# Minibinder variants against Marinobacter nauticus thiamine-phosphate synthase

The target was thiamine-phosphate synthase from Marinobacter nauticus.

Target sequence: MGTVRSQIRPGLYAITDNRLTPADTLIVSVEAALAGGARLVQYRDKGSTASERLVQARNLNSLCQGFDVPLLINDDPELAARVGAAGVHLGQDDCSLVDARRLLGEHAIIGITCHHSLNLAQTAVDGGADYLAFGRFYDSATKPGAPPASPDVLTEAKALGLPITAIGGITGNNAEPLIRAGADLVAVVGGLFGGQPSDIEARAKAFNRQFARHHPLFSLSE

Starting binder sequence: MSLEEFERNFEAHLDSMKEFVKEFEEFLNSGKVDEKMTGFYLLGLGKQVHIYDIYKRYIKETREAQ

In silico complex, binder last:
Amino acid sequence: MGTVRSQIRPGLYAITDNRLTPADTLIVSVEAALAGGARLVQYRDKGSTASERLVQARNLNSLCQGFDVPLLINDDPELAARVGAAGVHLGQDDCSLVDARRLLGEHAIIGITCHHSLNLAQTAVDGGADYLAFGRFYDSATKPGAPPASPDVLTEAKALGLPITAIGGITGNNAEPLIRAGADLVAVVGGLFGGQPSDIEARAKAFNRQFARHHPLFSLSE
Amino acid sequence: MSLEEFERNFEAHLDSMKEFVKEFEEFLNSGKVDEKMTGFYLLGLGKQVHIYDIYKRYIKETREAQ
Repeated sequence: MGTVRSQIRPGLYAITDNRLTPADTLIVSVEAALAGGARLVQYRDKGSTASERLVQARNLNSLCQGFDVPLLINDDPELAARVGAAGVHLGQDDCSLVDARRLLGEHAIIGITCHHSLNLAQTAVDGGADYLAFGRFYDSATKPGAPPASPDVLTEAKALGLPITAIGGITGNNAEPLIRAGADLVAVVGGLFGGQPSDIEARAKAFNRQFARHHPLFSLSE
Repeated sequence: MSLEEFERNFEAHLDSMKEFVKEFEEFLNSGKVDEKMTGFYLLGLGKQVHIYDIYKRYIKETREAQ
């Protein structure tokens, strides 16, 4: 039986942002990240209307399919179902996981935010999540003041048996310790997007080089 | 990705373009037409064309690598 986990390759997890990837640059920015080797993409837009998000997500899904990379939708399983995206990423809400699985089916990729709690991660595993996300590891301009997660949580989470995503303030300069600690994916927004497509592609390749150096399974998934 | 997989995804993209055009037509007939949303649909159509060009490029490159 093929599992959803076989579709999640170690590497860069690109996450969009309506400020850094606005409508007129969204597609070329994500194309650049994909050309640079992104292994997973999340559509995340907190500012557009539902109609605008539908148009954007449909375009992104077709783009990601052209690179054989799964597209996940942030928080919105109905949008994911409507555009045929590979799945969703959800924050902490048990009803949301159950409802998302009911709507999207057994083959969809569902990822769960676990903050820095192994207990939340175990609950997500028991609930049928396909990957776990831990963070925030580094400070960012958007949410100062919360204490950062320790990379040790990534190492401890390896025993749970699901792919592990590290998120929060990650750039090309600070990703290595998280990969070494056990991150299978590093989720990046501002450390990737912004500027010219050639800059985005170069940043994506730099993340891939870090994975090639420090993740034992990265080269097998190329 | 194999050439056959690229070709299947290209066919799926062509179907997606057809669905996009149907949605745009429904919007135009909705009685709710406004300049902002018209512009957003036109931008989206341009992106569908760009994605079409991406597929054509990858199919060409995959054939040349064989």

All structures and outcomes here were computed, so experiments might show something different.

## 1. Y55→F

The Y55→F variant lost predicted binding strength against the running best, the starting design. On the binder's second helix, Y55 had rested against target G66 and hydrogen-bonded to the backbone of target S62 and G66. The variant could not be placed reliably. Phenylalanine keeps the ring but lacks the hydroxyl, suggesting that those bonds helped anchor the helix.

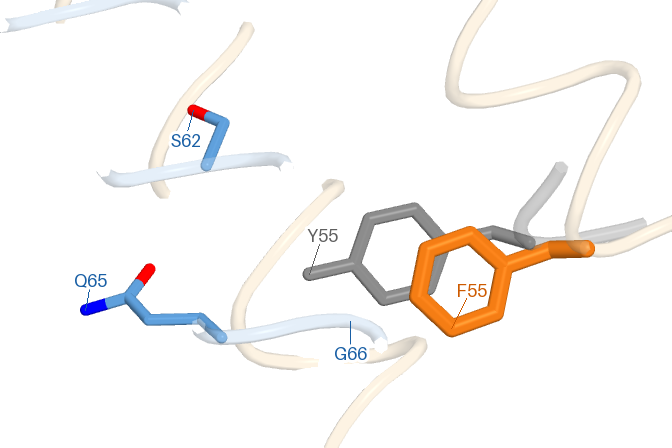
Y55→F is shown with target S62, Q65 and G66, the old side chain in gray, the new one in orange and target residues in blue. Each close-up shows one of several predicted models, with close polar atoms joined by dashes; the text counts only contacts that most of the models share.

## 2. R57→H

With R57→H, predicted binding was comparable, and the running best stood. In the second helix, R57 had formed a salt bridge with target E31, whereas the shorter histidine found no lasting partner. Contacts also shifted elsewhere, with binder I54 leaving target E31 and binder E19 meeting target R58. The bridge appeared dispensable, or was offset by such shifts.

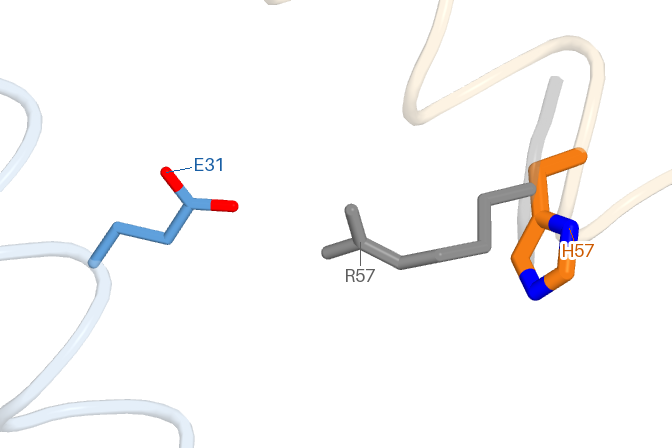
R57→H is shown with target E31.

## 3. Y41→R, G44→Y, I54→S

The variant with Y41→R, G44→Y and I54→S came out far behind the running best in the predictions. Along the second helix, Y41 had touched target V55, the G44 backbone had hydrogen-bonded to target N59, and I54 had touched target E31. No dependable binding arrangement emerged. Tyrosine may have crowded the close approach that glycine allowed, but the edits could not be judged separately.

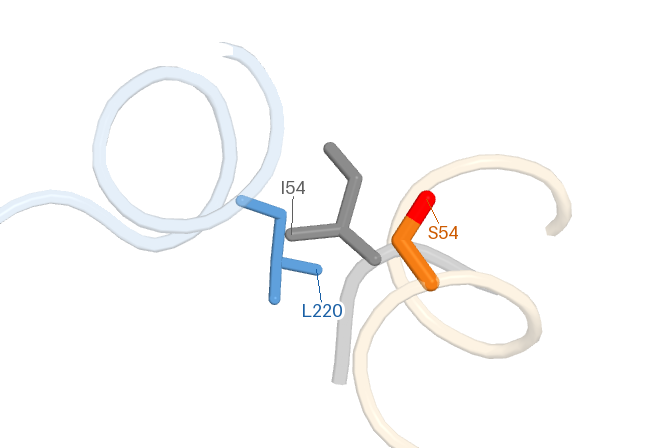
I54→S is shown near target L220, with the old binder overlaid on the new pose.

## 4. N9→Q

All told, the N9→Q variant was predicted to bind far more weakly than the running best. In the first helix, N9 had hydrogen-bonded to the backbone of target Q65. Glutamine carries the same amide one carbon farther out and may have fitted poorly there, although the modelled complex was too uncertain to show how.

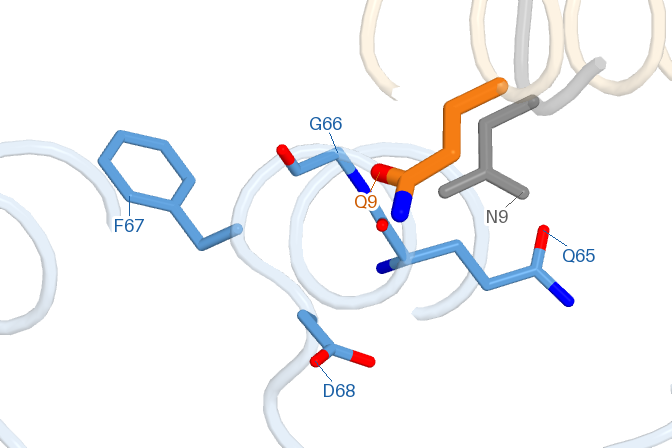
N9→Q is shown with target Q65, G66, F67 and D68.

## 5. H13→L, F40→R, L43→W

Once the binder acquired H13→L, F40→R and L43→W, the modelled complex was far less stable than that of the running best. H13 had hydrogen-bonded to target S62, F40 had covered target A23, E52, V55 and Q56, and L43 had touched target A23. The new contacts could not be established. Replacing a broadly packed ring with a charged side chain was a plausible cause, though it was never isolated.

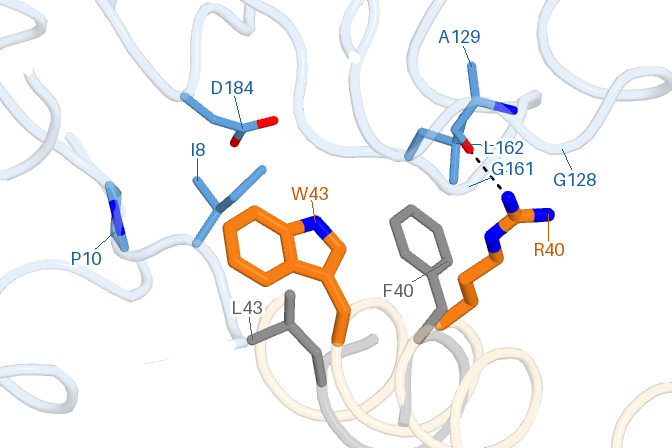
F40→R and L43→W are shown near target I8, P10, L162 and D184, with the old binder overlaid on the new pose.

## 6. F6→T, I51→M, Y55→S

The variant with F6→T, I51→M and Y55→S lost much predicted strength against the running best. F6 had only grazed target G66, but I51 had nestled among target I27, N59, S62 and L63. No reliable placement was found. Serine was probably too short to reach the target backbone as Y55 had, and flexible methionine may have added to the cost.

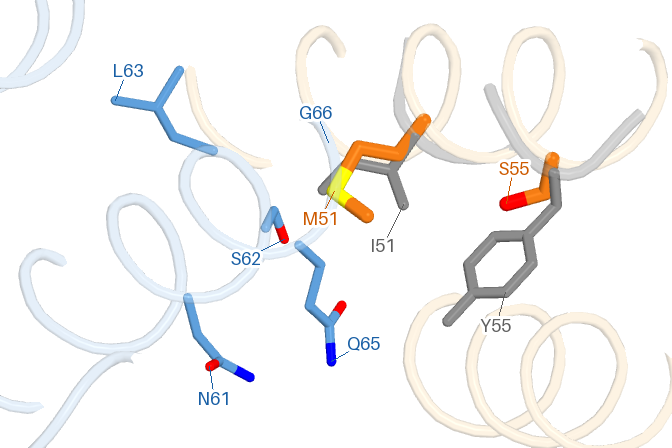
I51→M and Y55→S are shown near target S62, L63 and G66, with the old binder overlaid on the new pose.

## 7. L45→F, H50→F, D53→F

With L45→F, H50→F and D53→F, binding was expected to be comparable to the running best, and the edits were not kept. Binder positions 45 and 53 had no persistent target contact before or after. H50 had hydrogen-bonded to target E31, while F50 lay against target I27 and V28. Hydrophobic packing may have compensated for the lost bond, as may a new salt bridge from binder E26 to target R82.

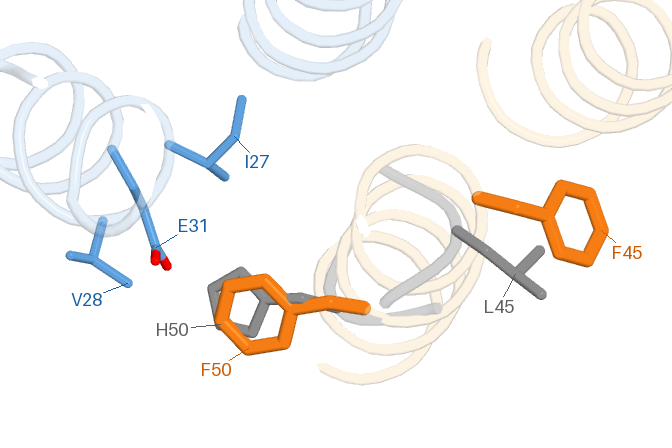
H50→F and L45→F are shown with target I27, V28 and E31.

## 8. Q48→A, Y55→F, Y58→K

Together, Q48→A, Y55→F and Y58→K were predicted to fall far behind the running best. The edits removed the Q48 amide that had bonded to target N59, the Y55 hydroxyl, and the Y58 ring that had leaned on target F67. The binder's position became uncertain. Y55→F had been harmful alone and probably contributed, but the contacts did not explain the larger drop.

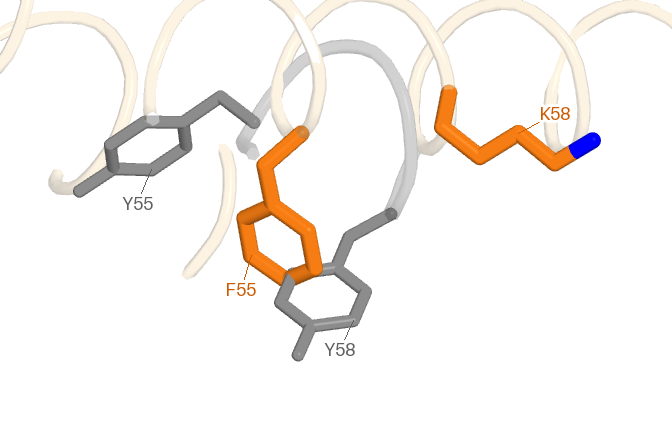
Y55→F and Y58→K are shown with the old binder overlaid on the new pose and no target residue near enough to draw.

## 9. M1→H, G44→L, Y58→W

Overall, the variant with M1→H, G44→L and Y58→W was computed to bind far more weakly than the running best. M1, in the opening loop, had touched target F67 and D68, and Y58 had also met target F67. No trustworthy pose remained. A bulky replacement for G44 again accompanied a large loss, consistent with crowding near target N59, though either companion edit could have mattered.

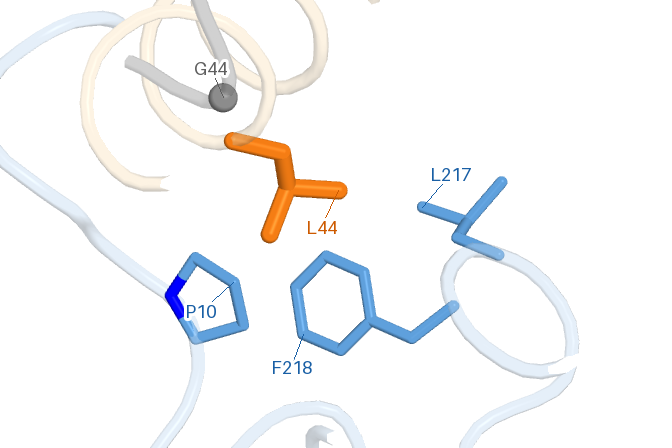
G44→L is shown near target P10, L217 and F218, with the old binder overlaid on the new pose.

## 10. L43→V, I51→W, Y55→T

With L43→V, I51→W and Y55→T in the binder, the predicted complex was much less stable than that of the running best. Its geometry was too doubtful to assign contacts. Tryptophan may have overfilled the space I51 occupied between target I27 and L63, while threonine lacked tyrosine's reach and valine may have fallen short of target A23.

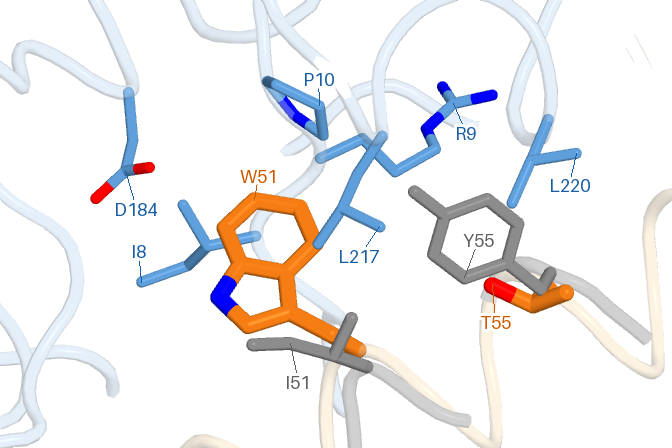
I51→W and Y55→T are shown near target I8, R9, P10 and L217, with the old binder overlaid on the new pose.

## 11. K36→S

The K36→S variant kept the predicted strength of the running best and was not carried forward. Early in the second helix, K36 had only brushed target E52, and serine made no regular contact. Despite their opposite charges, the lysine and glutamate apparently contributed little as a pair.

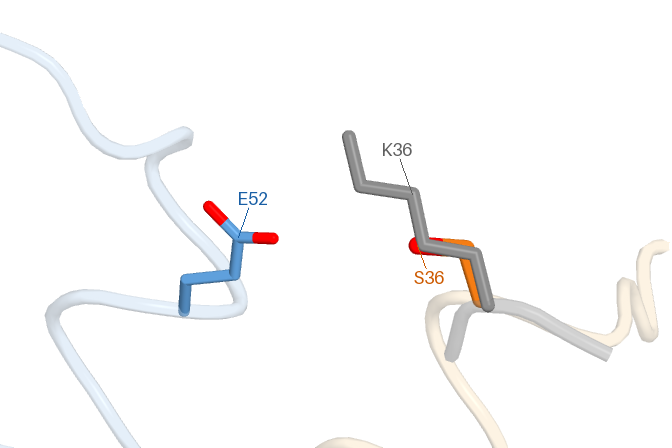
K36→S is shown with target E52.

## 12. H13→G

With H13→G, modelled binding was comparable, leaving the running best unchanged. Glycine gave up the first-helix hydrogen bond to target S62, and binder N9 lost its bond to target Q65. New contacts, including binder F20 with target N59 and binder E26 with target R82, may have compensated. This also suggested that a lost hydrogen bond alone did not account for the N9→Q result.

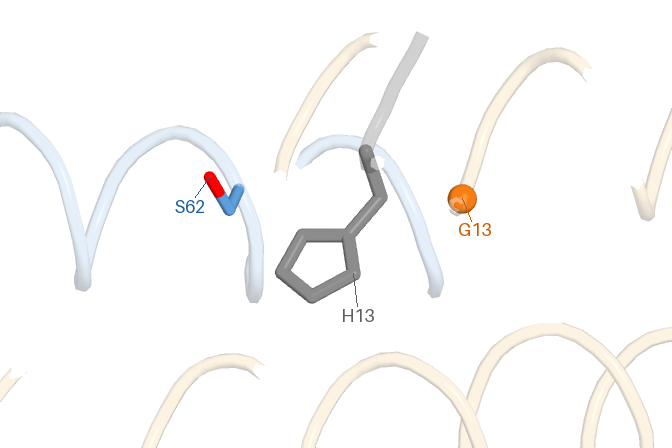
H13→G is shown with target S62.

## 13. F20→L

F20→L came out far ahead in the predictions, and this variant became the running best. Leucine sat against target V55 from the first helix, as phenylalanine had, and binder S16 gained contact with target R58. The smaller hydrophobic side chain may have let the helix settle more comfortably, though so modest a change in contacts did not fully explain the gain.

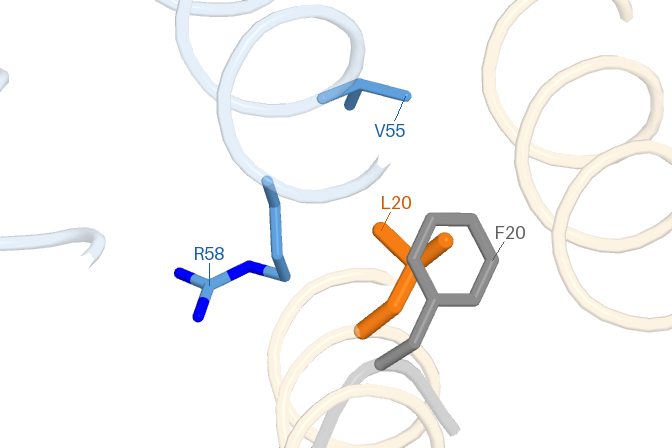
F20→L is shown with target V55 and R58.

## 14. F6→N, G44→T, I54→W

All told, the variant with F6→N, G44→T and I54→W was predicted to bind about as well as the running best, and was set aside. N6 hydrogen-bonded to the backbone of target G66, which F6 had only skimmed. T44 traded glycine's backbone bond to target N59 for contact with target V55. W54 lay on target G66 and F67, whereas I54 had met target E31. In this combination, position 44 therefore tolerated a small side chain.

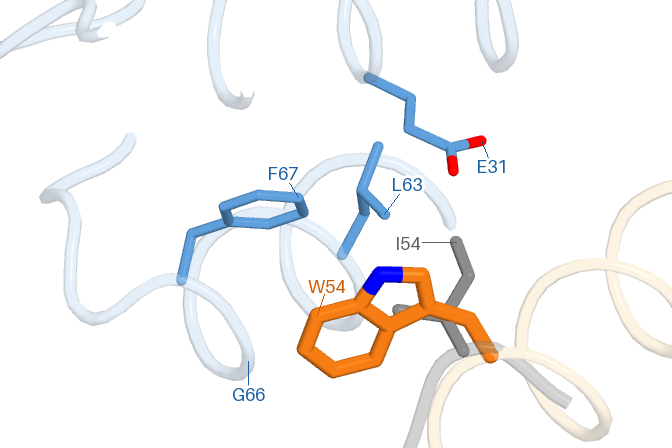
I54→W is shown with target E31, L63, G66 and F67.

## 15. I51→Q

Once the binder acquired I51→Q, the computed complex was far less stable than that of the running best. No convincing placement survived. Isoleucine had packed against target I27, N59, S62 and L63, and a polar amide probably suited this partly hydrophobic site poorly. This single edit showed that position 51 was sensitive even with Y55 intact.

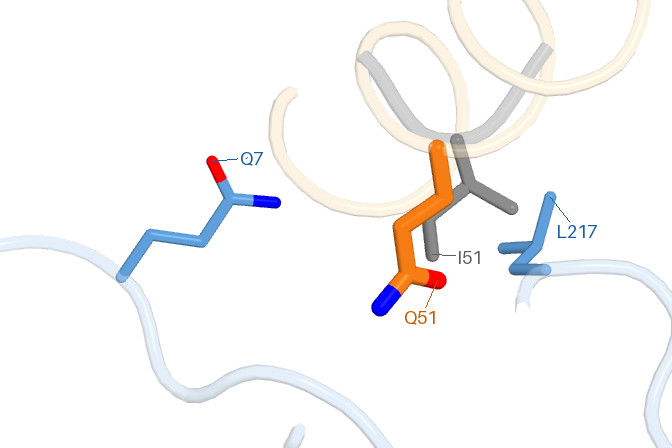
I51→Q is shown near target Q7 and L217, with the old binder overlaid on the new pose.

## 16. Y58→K

The Y58→K variant gained greatly in predicted strength and became the running best. Late in the second helix, tyrosine had touched target F67, while lysine lay along both target G66 and F67. No salt bridge appeared, so the benefit may have come from the fit of its flexible chain. The same edit had been part of variant 8, where its companions may have masked its value.

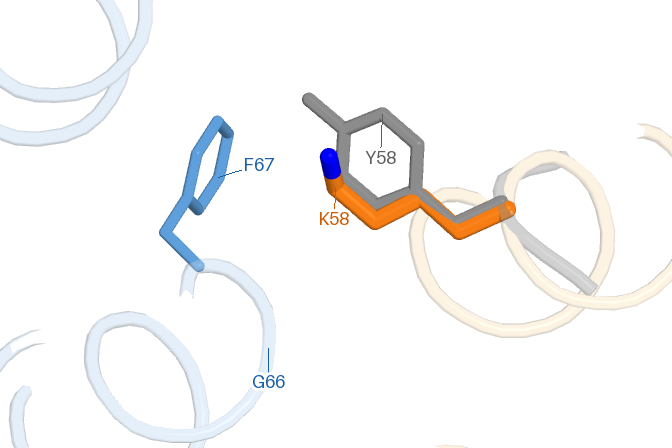
Y58→K is shown with target G66 and F67.

## 17. S16→N, K47→Q, Q48→A

With S16→N, K47→Q and Q48→A, predicted binding was slightly better, and all three entered the running best. S16 had touched target R58, whereas N16 hydrogen-bonded to target S62, and binder E19 and L20 now met that arginine. Q47 kept lysine's contact with target I27 but bonded to the backbone of target A23 instead of D24. A48 gave up the hydrogen bond to target N59 and scarcely reached it. The gains may have narrowly outweighed that loss, but no single edit could be credited.

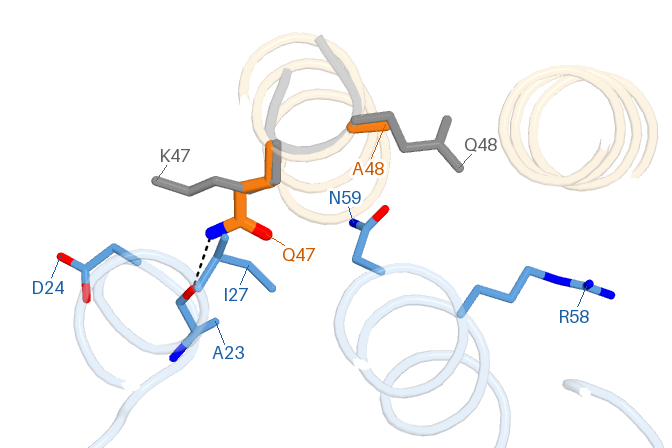
K47→Q and Q48→A are shown with target A23, D24, I27, R58 and N59.

## The final design and what the target favored

The best design overall carried S16→N, F20→L, K47→Q, Q48→A and Y58→K. It was predicted to bind far better than the start, with a confidently modelled interface.

Final binder sequence: MSLEEFERNFEAHLDNMKELVKEFEEFLNSGKVDEKMTGFYLLGLGQAVHIYDIYKRKIKETREAQ

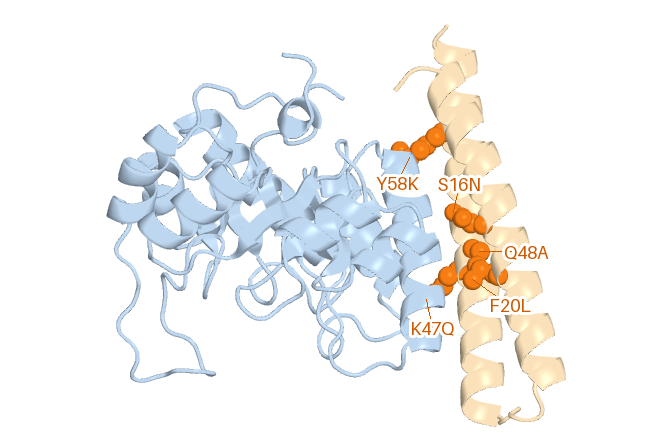
The final complex is shown with the target in pale blue, the binder in pale orange and side chains that differ from the start as orange spheres.

The predictions favored a second helix anchored by hydrophobic I51 against target I27 and L63, and by Y55, whose hydroxyl reached the backbone of target S62 and G66. Binder F40 also packed broadly, although it was never edited alone. The clearest gains came from a medium-sized aliphatic side chain, leucine, at binder position 20 beside target V55, and from flexible lysine at position 58 along target G66 and F67. Binder positions 36 and 57 accepted the edits tried, as position 13 accepted glycine and position 50 accepted phenylalanine in combination.

The predictions argued against lengthening binder N9 to glutamine, putting a polar amide at position 51, or removing the Y55 hydroxyl. On the weaker evidence of combined edits, they also favored keeping position 44 small, with glycine or threonine, and avoiding leucine or tyrosine there.